The target was a DUF4351 domain-containing protein from Cyanophyceae: MEESWVYQDILQKGEQKGKRREALELILRMLKRRFGNIPARIEQQLPNLGLTQLEDLAEELLDFSQIDDLVKYMANIS

The starting nanobody, numbered sequentially along its chain, was: EVQLVESGGGLVQPGGSLRLSCAASGFLVDYNVMSWVRQAPGKGLEWIGRINVSGRPNYNPSLKSLVTISRDNSKNTLYLQMNSLRAEDTATYYCAKSKTPYSRYPGDLGLLDYWGQGTTVTVSS

The two are predicted to dock like this:
Amino acid sequence: MEESWVYQDILQKGEQKGKRREALELILRMLKRRFGNIPARIEQQLPNLGLTQLEDLAEELLDFSQIDDLVKYMANIS
Amino acid sequence: EVQLVESGGGLVQPGGSLRLSCAASGFLVDYNVMSWVRQAPGKGLEWIGRINVSGRPNYNPSLKSLVTISRDNSKNTLYLQMNSLRAEDTATYYCAKSKTPYSRYPGDLGLLDYWGQGTTVTVSS
Repeated sequence: MEESWVYQDILQKGEQKGKRREALELILRMLKRRFGNIPARIEQQLPNLGLTQLEDLAEELLDFSQIDDLVKYMANIS
Repeated sequence: EVQLVESGGGLVQPGGSLRLSCAASGFLVDYNVMSWVRQAPGKGLEWIGRINVSGRPNYNPSLKSLVTISRDNSKNTLYLQMNSLRAEDTATYYCAKSKTPYSRYPGDLGLLDYWGQGTTVTVSS
């Protein structure tokens, strides 16, 4: 009934969803710890980011020194 | 309309220094990843470095000791400081705006969507 490639596709998609959820959770904790309250618009926008976008944000987050840096970054993500 | 205008090029002696400017309009330099790129006569494009949204620069390792990128957000202007110039630094120098605010792939020229016309630097004794 099920083929090997179908099982591998399901496992890979589950891994990507898990990585995305973990990355989002970590980023939210890091942002809140560093900056406290995050603007509601941005907190609502972050869950809509894909894994690659979240990974990019995590790298850029290291260079943020103030909440305004996050606001400016998120303004151009569309 | 997005525009980038480079200036400050010219003739300089070997060992000299030069600061290039890039005046931007139609967007804010501190909301974007901005890059400097150069092209020596008869050569391909060479990425020099970039400055990210938070103001942190990242450089081509082969040029890192010779260049500094900075910006003045109040003037919406990007700068390239070059020191200890050599004849091989003779090139047309461009500033460019990245398509996206993330800078994960430094040196990927395909991510640059708007370019200035360039300013020419000639290093000659």

All structures and binding outcomes here came from computational prediction, and none was measured in an experiment.

The first design, Y31→S/R104→K, was predicted to bind worse than the starting nanobody, which remained the incumbent. In the binder's CDR1 loop, Y31 had rested against the target's K72 and A75 and made a backbone hydrogen bond to N76. In CDR3, R104 had formed salt bridges with the target's E55 and D56. Serine removed an aromatic ring, whereas lysine kept the positive charge, but the variant could not be placed reliably enough to show what either did.

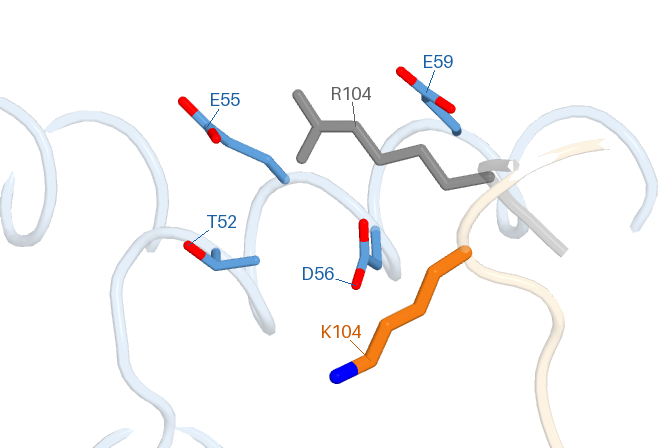
R104→K near target residues T52, E55, D56 and E59, with the variant laid onto the earlier pose, the old side chain gray, the new one orange and the target's residues blue. Here and below, any dashes link polar atoms that lie close in one sampled model; some don't hold up in repeat predictions, and the text doesn't count them.

With R104→K alone, predicted binding was essentially unchanged, and the incumbent kept its arginine. Lysine gave up the salt bridges and only grazed the target's E59 and E60, while the binder's Y102 shifted from the target's Y73 toward those same glutamates. A positive charge near this acidic stretch may have been enough without close pairing. The result also pointed to Y31→S as the likelier cause of the previous loss.

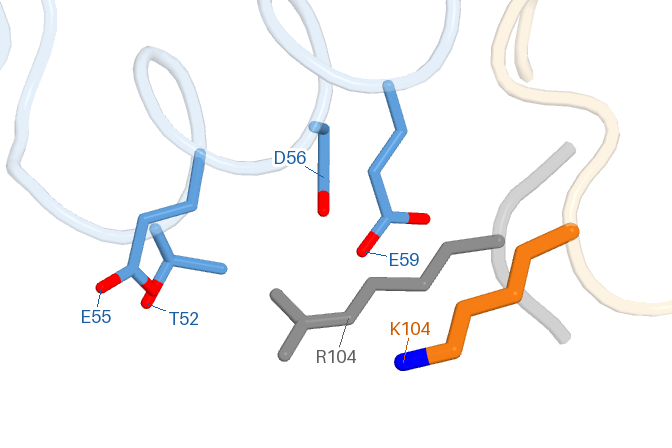
R104→K beside the target's T52, E55, D56 and E59.

D30→Y/V53→E reduced predicted binding. The binder's D30 in CDR1 and V53 in CDR2 had both leaned on the target's K72, with D30 also pairing with its charge. Lysine offers a hydrocarbon stem and a charged tip, so a nonpolar neighbor and an acidic one suit it well. The edits probably disturbed that arrangement, though no dependable structure emerged to confirm it.

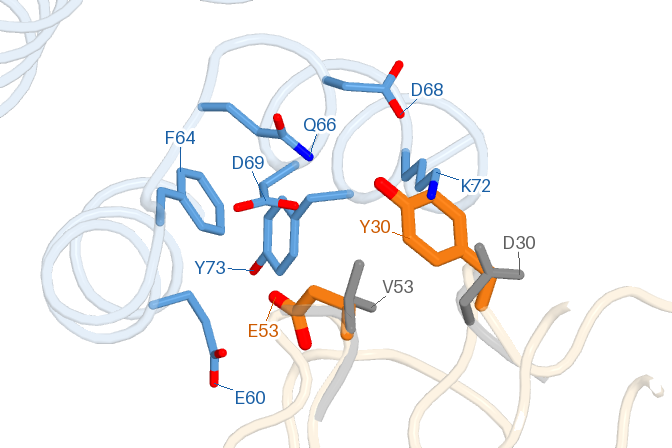
D30→Y/V53→E laid onto the earlier pose, with target residues including D69, K72 and Y73.

S103→N made little difference to predicted binding and was not carried forward. In CDR3, S103 had hydrogen-bonded to the target's E60 through both backbone and side chain, whereas asparagine made only glancing contact with it. A hydroxyl is a natural partner for a carboxylate, and the contacts did not explain why losing that pairing cost so little.

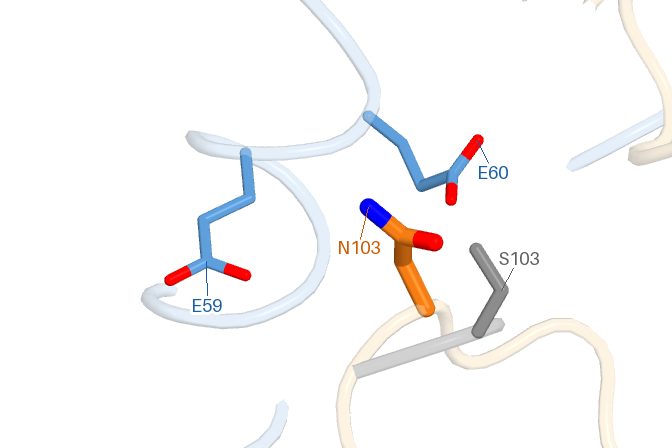
S103→N next to the target's E59 and E60.

Predicted binding was weaker with S54→R/R56→Y. In CDR2, S54 had nestled against the target's D63, F64 and D69 and hydrogen-bonded to the backbone of D63, while the binder's R56 had formed a salt bridge with that aspartate. The variant's placement was uncertain. A long arginine may have been too large for the serine's space, but its effect could not be separated from that of the tyrosine.

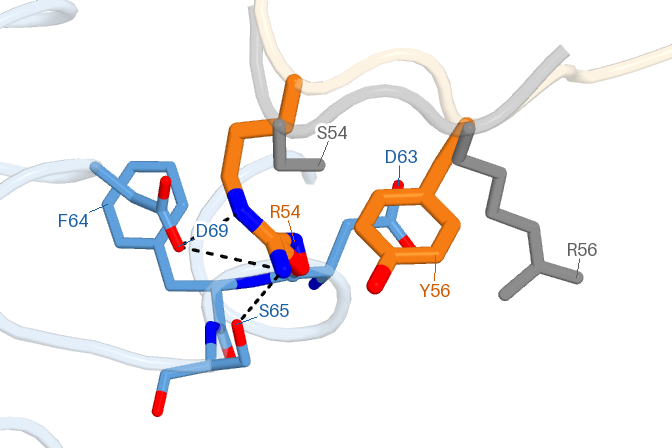
S54→R/R56→Y with the target's D63, F64, S65 and D69.

Y31→F/N32→H, a pair of neighboring CDR1 edits, was predicted to bind worse than the incumbent. Phenylalanine retained the ring that had lain against the target's K72 and A75 but lacked the hydroxyl. Histidine put a larger ring where the binder's N32 had just brushed the target's N76. Without a trustworthy model of the complex, it was unclear which change mattered.

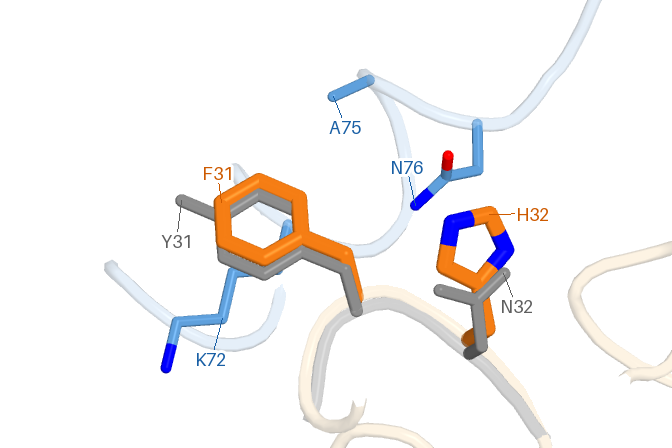
Y31→F/N32→H near the target's K72, A75 and N76.

P101→H/Y102→V left predicted binding about level, so the incumbent stayed. In CDR3, histidine preserved the proline's contacts with the target's Y73 and N76 and also reached I77. Valine held on to the target's D56 but lost the tyrosine's contact with Y73. The gain and loss may have offset each other, or the large ring at binder position 102 may have contributed little to begin with.

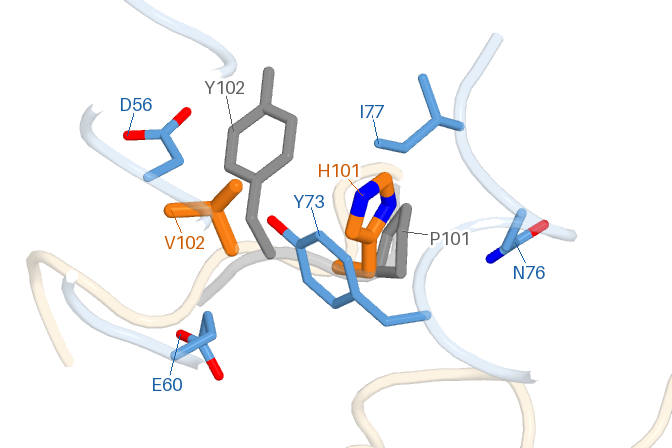
P101→H/Y102→V among the target's D56, E60, Y73, N76 and I77.

For D30→Y/P101→Y, predicted binding was reduced. The first edit removed the binder's acidic partner for the target's K72. The second replaced a compact proline, which had sat against the target's Y73 and N76, with a bulky residue that restrains the backbone less. Either could have hurt, and the new contacts were too uncertain to interpret.

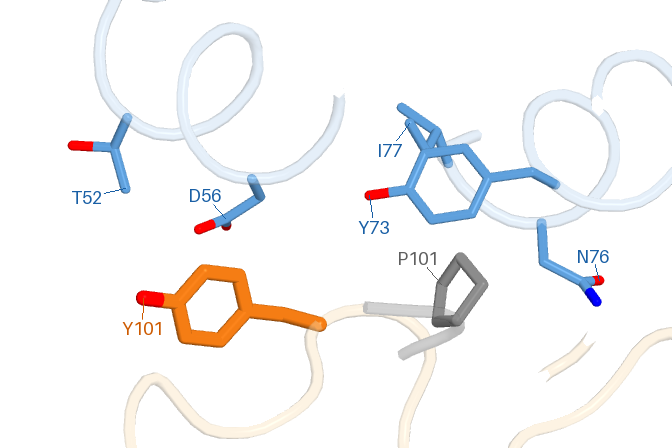
P101→Y laid onto the earlier pose, near the target's T52, D56, Y73, N76 and I77.

The single edit R104→S weakened predicted binding. A short, neutral serine could not replace the arginine's salt bridges to the target's E55 and D56, and the model settled on no convincing arrangement. Since lysine had been tolerated here, this part of CDR3 appeared to need a long, positively charged side chain facing the acidic helix.

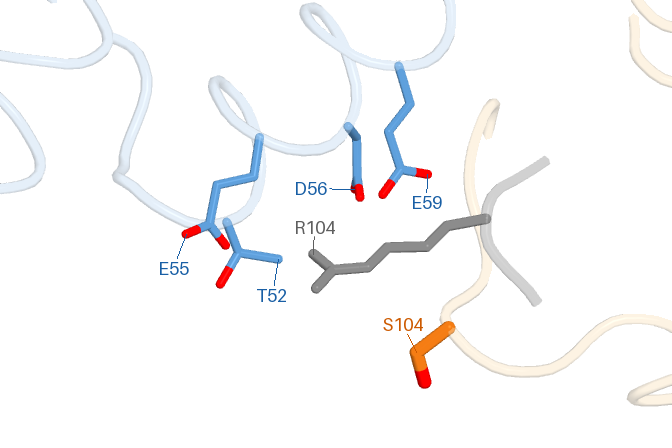
R104→S laid onto the earlier pose, beside the target's T52, E55, D56 and E59.

The design carrying Y31→N/P101→L was predicted to bind worse. The binder's Y31 and P101 had together covered a helical stretch of the target that included K72, Y73, A75 and N76. Asparagine offered less packing surface than tyrosine, and leucine may have loosened the CDR3 loop. Both explanations remained guesses, because the variant had no reliable bound structure.

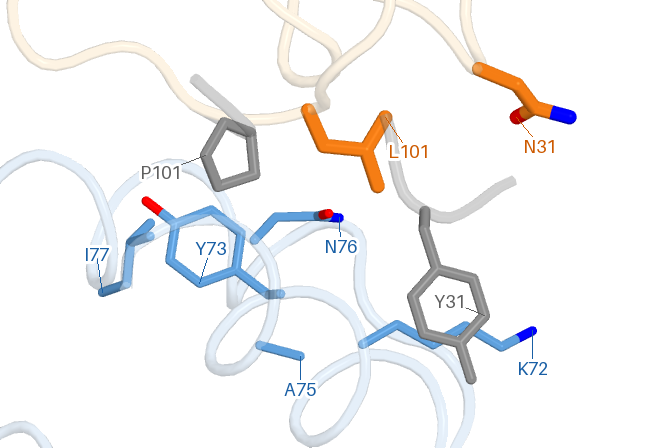
Y31→N/P101→L with the target's K72, Y73, A75, N76 and I77.

D30→Q/S54→Y lowered predicted binding, leaving the starting nanobody as the incumbent. Glutamine could still make hydrogen bonds but had no charge to offer the target's K72. Tyrosine brought a large ring to the spot where serine had fitted against the target's D63, F64 and D69. Lost attraction and crowding were both plausible, although the modelled complex was too doubtful to show either.

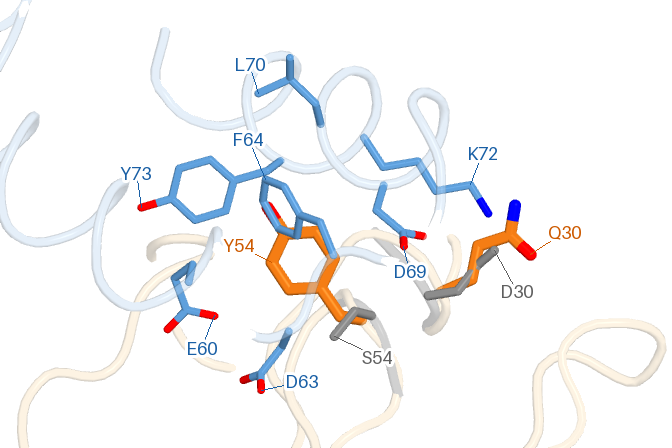
D30→Q/S54→Y laid onto the earlier pose, with target residues including D63, F64, D69 and K72.

S54→A/Y102→F improved predicted binding, and this design became the incumbent. Alanine lost the serine's hydrogen bond but stayed against the target's D63, F64 and D69, suggesting that small size mattered more there than the hydroxyl. Phenylalanine kept the tyrosine's contacts with the target's D56 and Y73 and added E60. Each edit removed a hydroxyl, which can lower the cost of burying a side chain, but neither was tested alone.

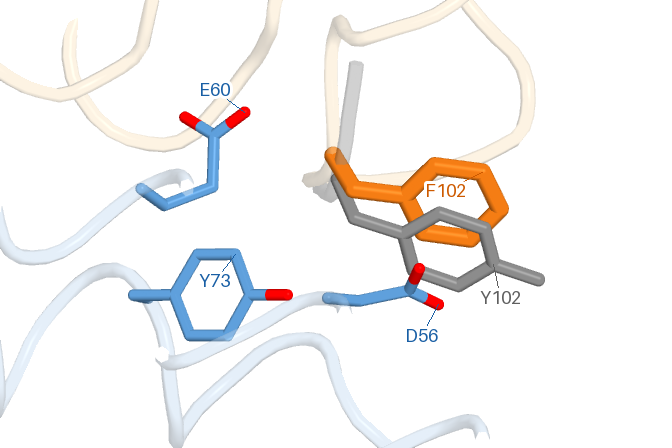
Y102→F beside the target's D56, E60 and Y73.

Against the new incumbent, N52→H/S103→N was predicted to bind far worse. The binder's N52 in CDR2 had hydrogen-bonded to the target's D63, and S103 to the target's E60. The variant could not be positioned with any confidence. S103→N had been tolerated in the starting nanobody, which cast suspicion on the bulkier histidine, but the background had changed and the damage might have required both edits.

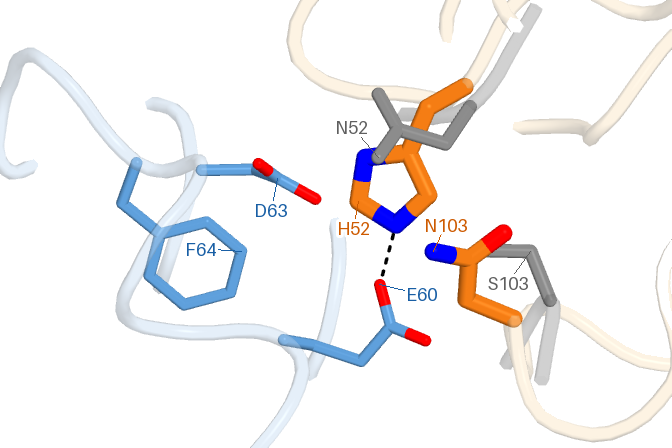
N52→H/S103→N near the target's E60, D63 and F64.

With R56→Y/S103→R, predicted binding was weaker. Tyrosine still lay against the target's D63 but could not form the salt bridge. The new arginine lost the serine's hydrogen bonds to the target's E60 and scarcely reached its D56, so extra positive charge near an acidic surface was no guarantee of a fit. Elsewhere, the binder's R50 and N52 picked up E60 and its V53 reached the target's Y73. Those gains apparently fell short, as the binder's F102 and R104 also lost their packing against E60 and E59, respectively.

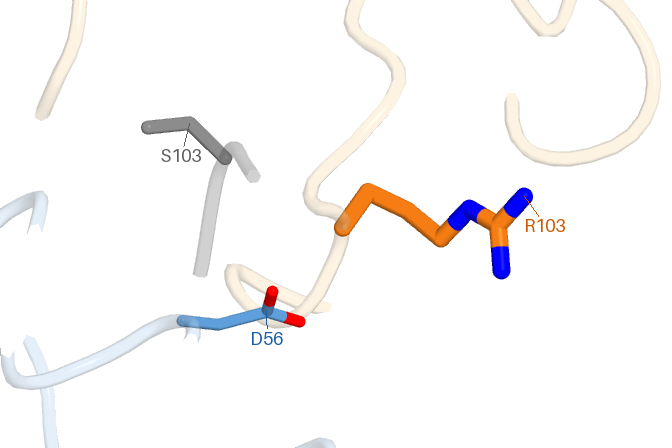
S103→R near the target's D56, with the old binder laid onto the new pose.

D30→Q on its own sharply reduced predicted binding. The binder's aspartate had formed a salt bridge with the target's K72, and the slightly longer, neutral glutamine yielded no credible complex. This isolated position 30 as important, most likely for its charge. It also offered a possible reason for the losses in earlier designs that had replaced D30 alongside another residue.

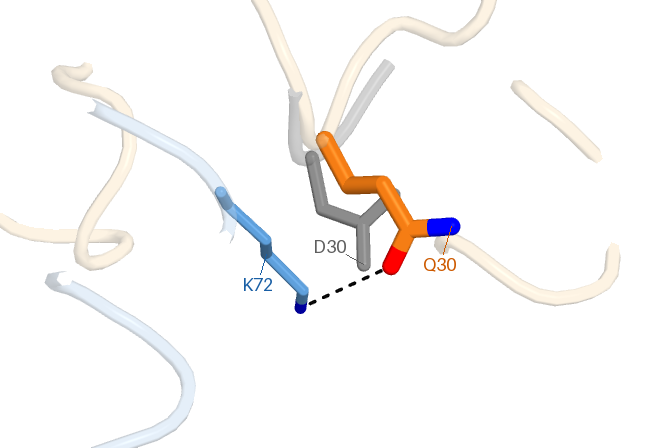
D30→Q next to the target's K72.

V53→I/R56→T was predicted to bind better, and both CDR2 edits joined A54 and F102 in the incumbent. Isoleucine, one carbon larger than valine, kept the contact with the target's K72 and extended to Y73, a reasonable match for a nonpolar side chain. Threonine stayed against the target's D63 without a salt bridge, so that charge pair appeared dispensable. The binder's F102 lost contact with Y73, and R104 stopped packing against the target's E59. Neither edit could be credited separately.

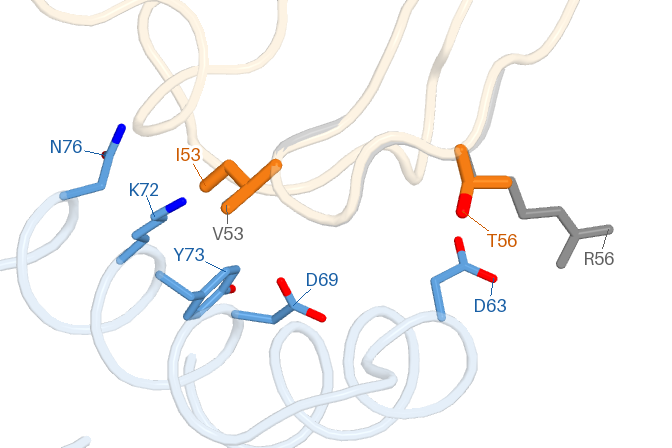
V53→I/R56→T among the target's D63, D69, K72, Y73 and N76.

Predicted binding was stronger with F102→S, which was carried forward. Serine kept the contact with the target's D56 and gave up the one with E60. Nearby, the binder's R104 regained a salt bridge with the target's E55 and its packing against E59. Removing the ring may have let CDR3 settle more favorably along the acidic helix, where a small polar residue would be at home.

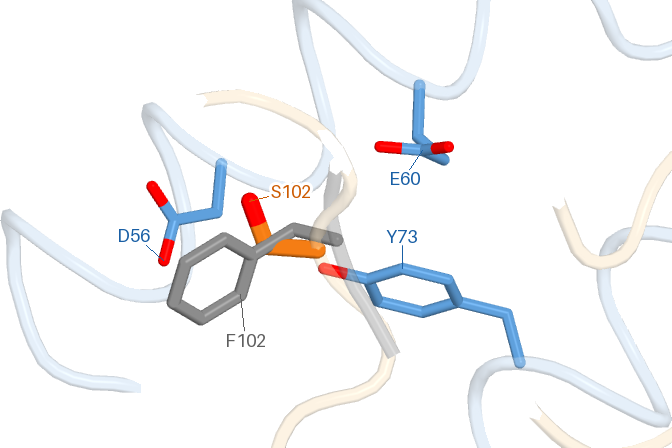
F102→S beside the target's D56, E60 and Y73.

The best design overall combined V53→I/S54→A/R56→T/Y102→S and was predicted to bind far better than the start, with moderate confidence in its modelled interface. Its sequence was: EVQLVESGGGLVQPGGSLRLSCAASGFLVDYNVMSWVRQAPGKGLEWIGRINIAGTPNYNPSLKSLVTISRDNSKNTLYLQMNSLRAEDTATYYCAKSKTPSSRYPGDLGLLDYWGQGTTVTVSS

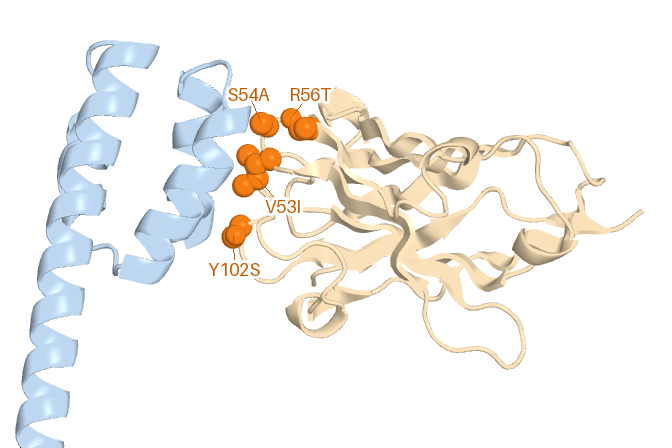
The whole final complex, with the target pale blue, the binder pale orange and the side chains that differ from the start shown as orange spheres.

The predictions favored a binder that matched the target's charges at either side of the site. That meant aspartate at binder position 30 for the target's K72, and a long, positive side chain at 104 for the target's E55, D56 and E59. Between them, the binder's N52 and S103 supplied hydrogen bonds to the acidic patch of E60 and D63. Along the target's helix from K72 to N76, the favored design used aromatic Y31, nonpolar I53 and compact P101 for packing, with N32 hydrogen-bonding to N76.

At binder positions 54, 56 and 102, the predictions favored modest side chains: alanine, threonine and serine. The clearest things to avoid were neutral replacements for D30 or R104, each of which reduced predicted binding as a single edit. Bulky residues at 54, histidine at 52 and replacements for Y31 also looked unfavorable, though that evidence came only from paired edits.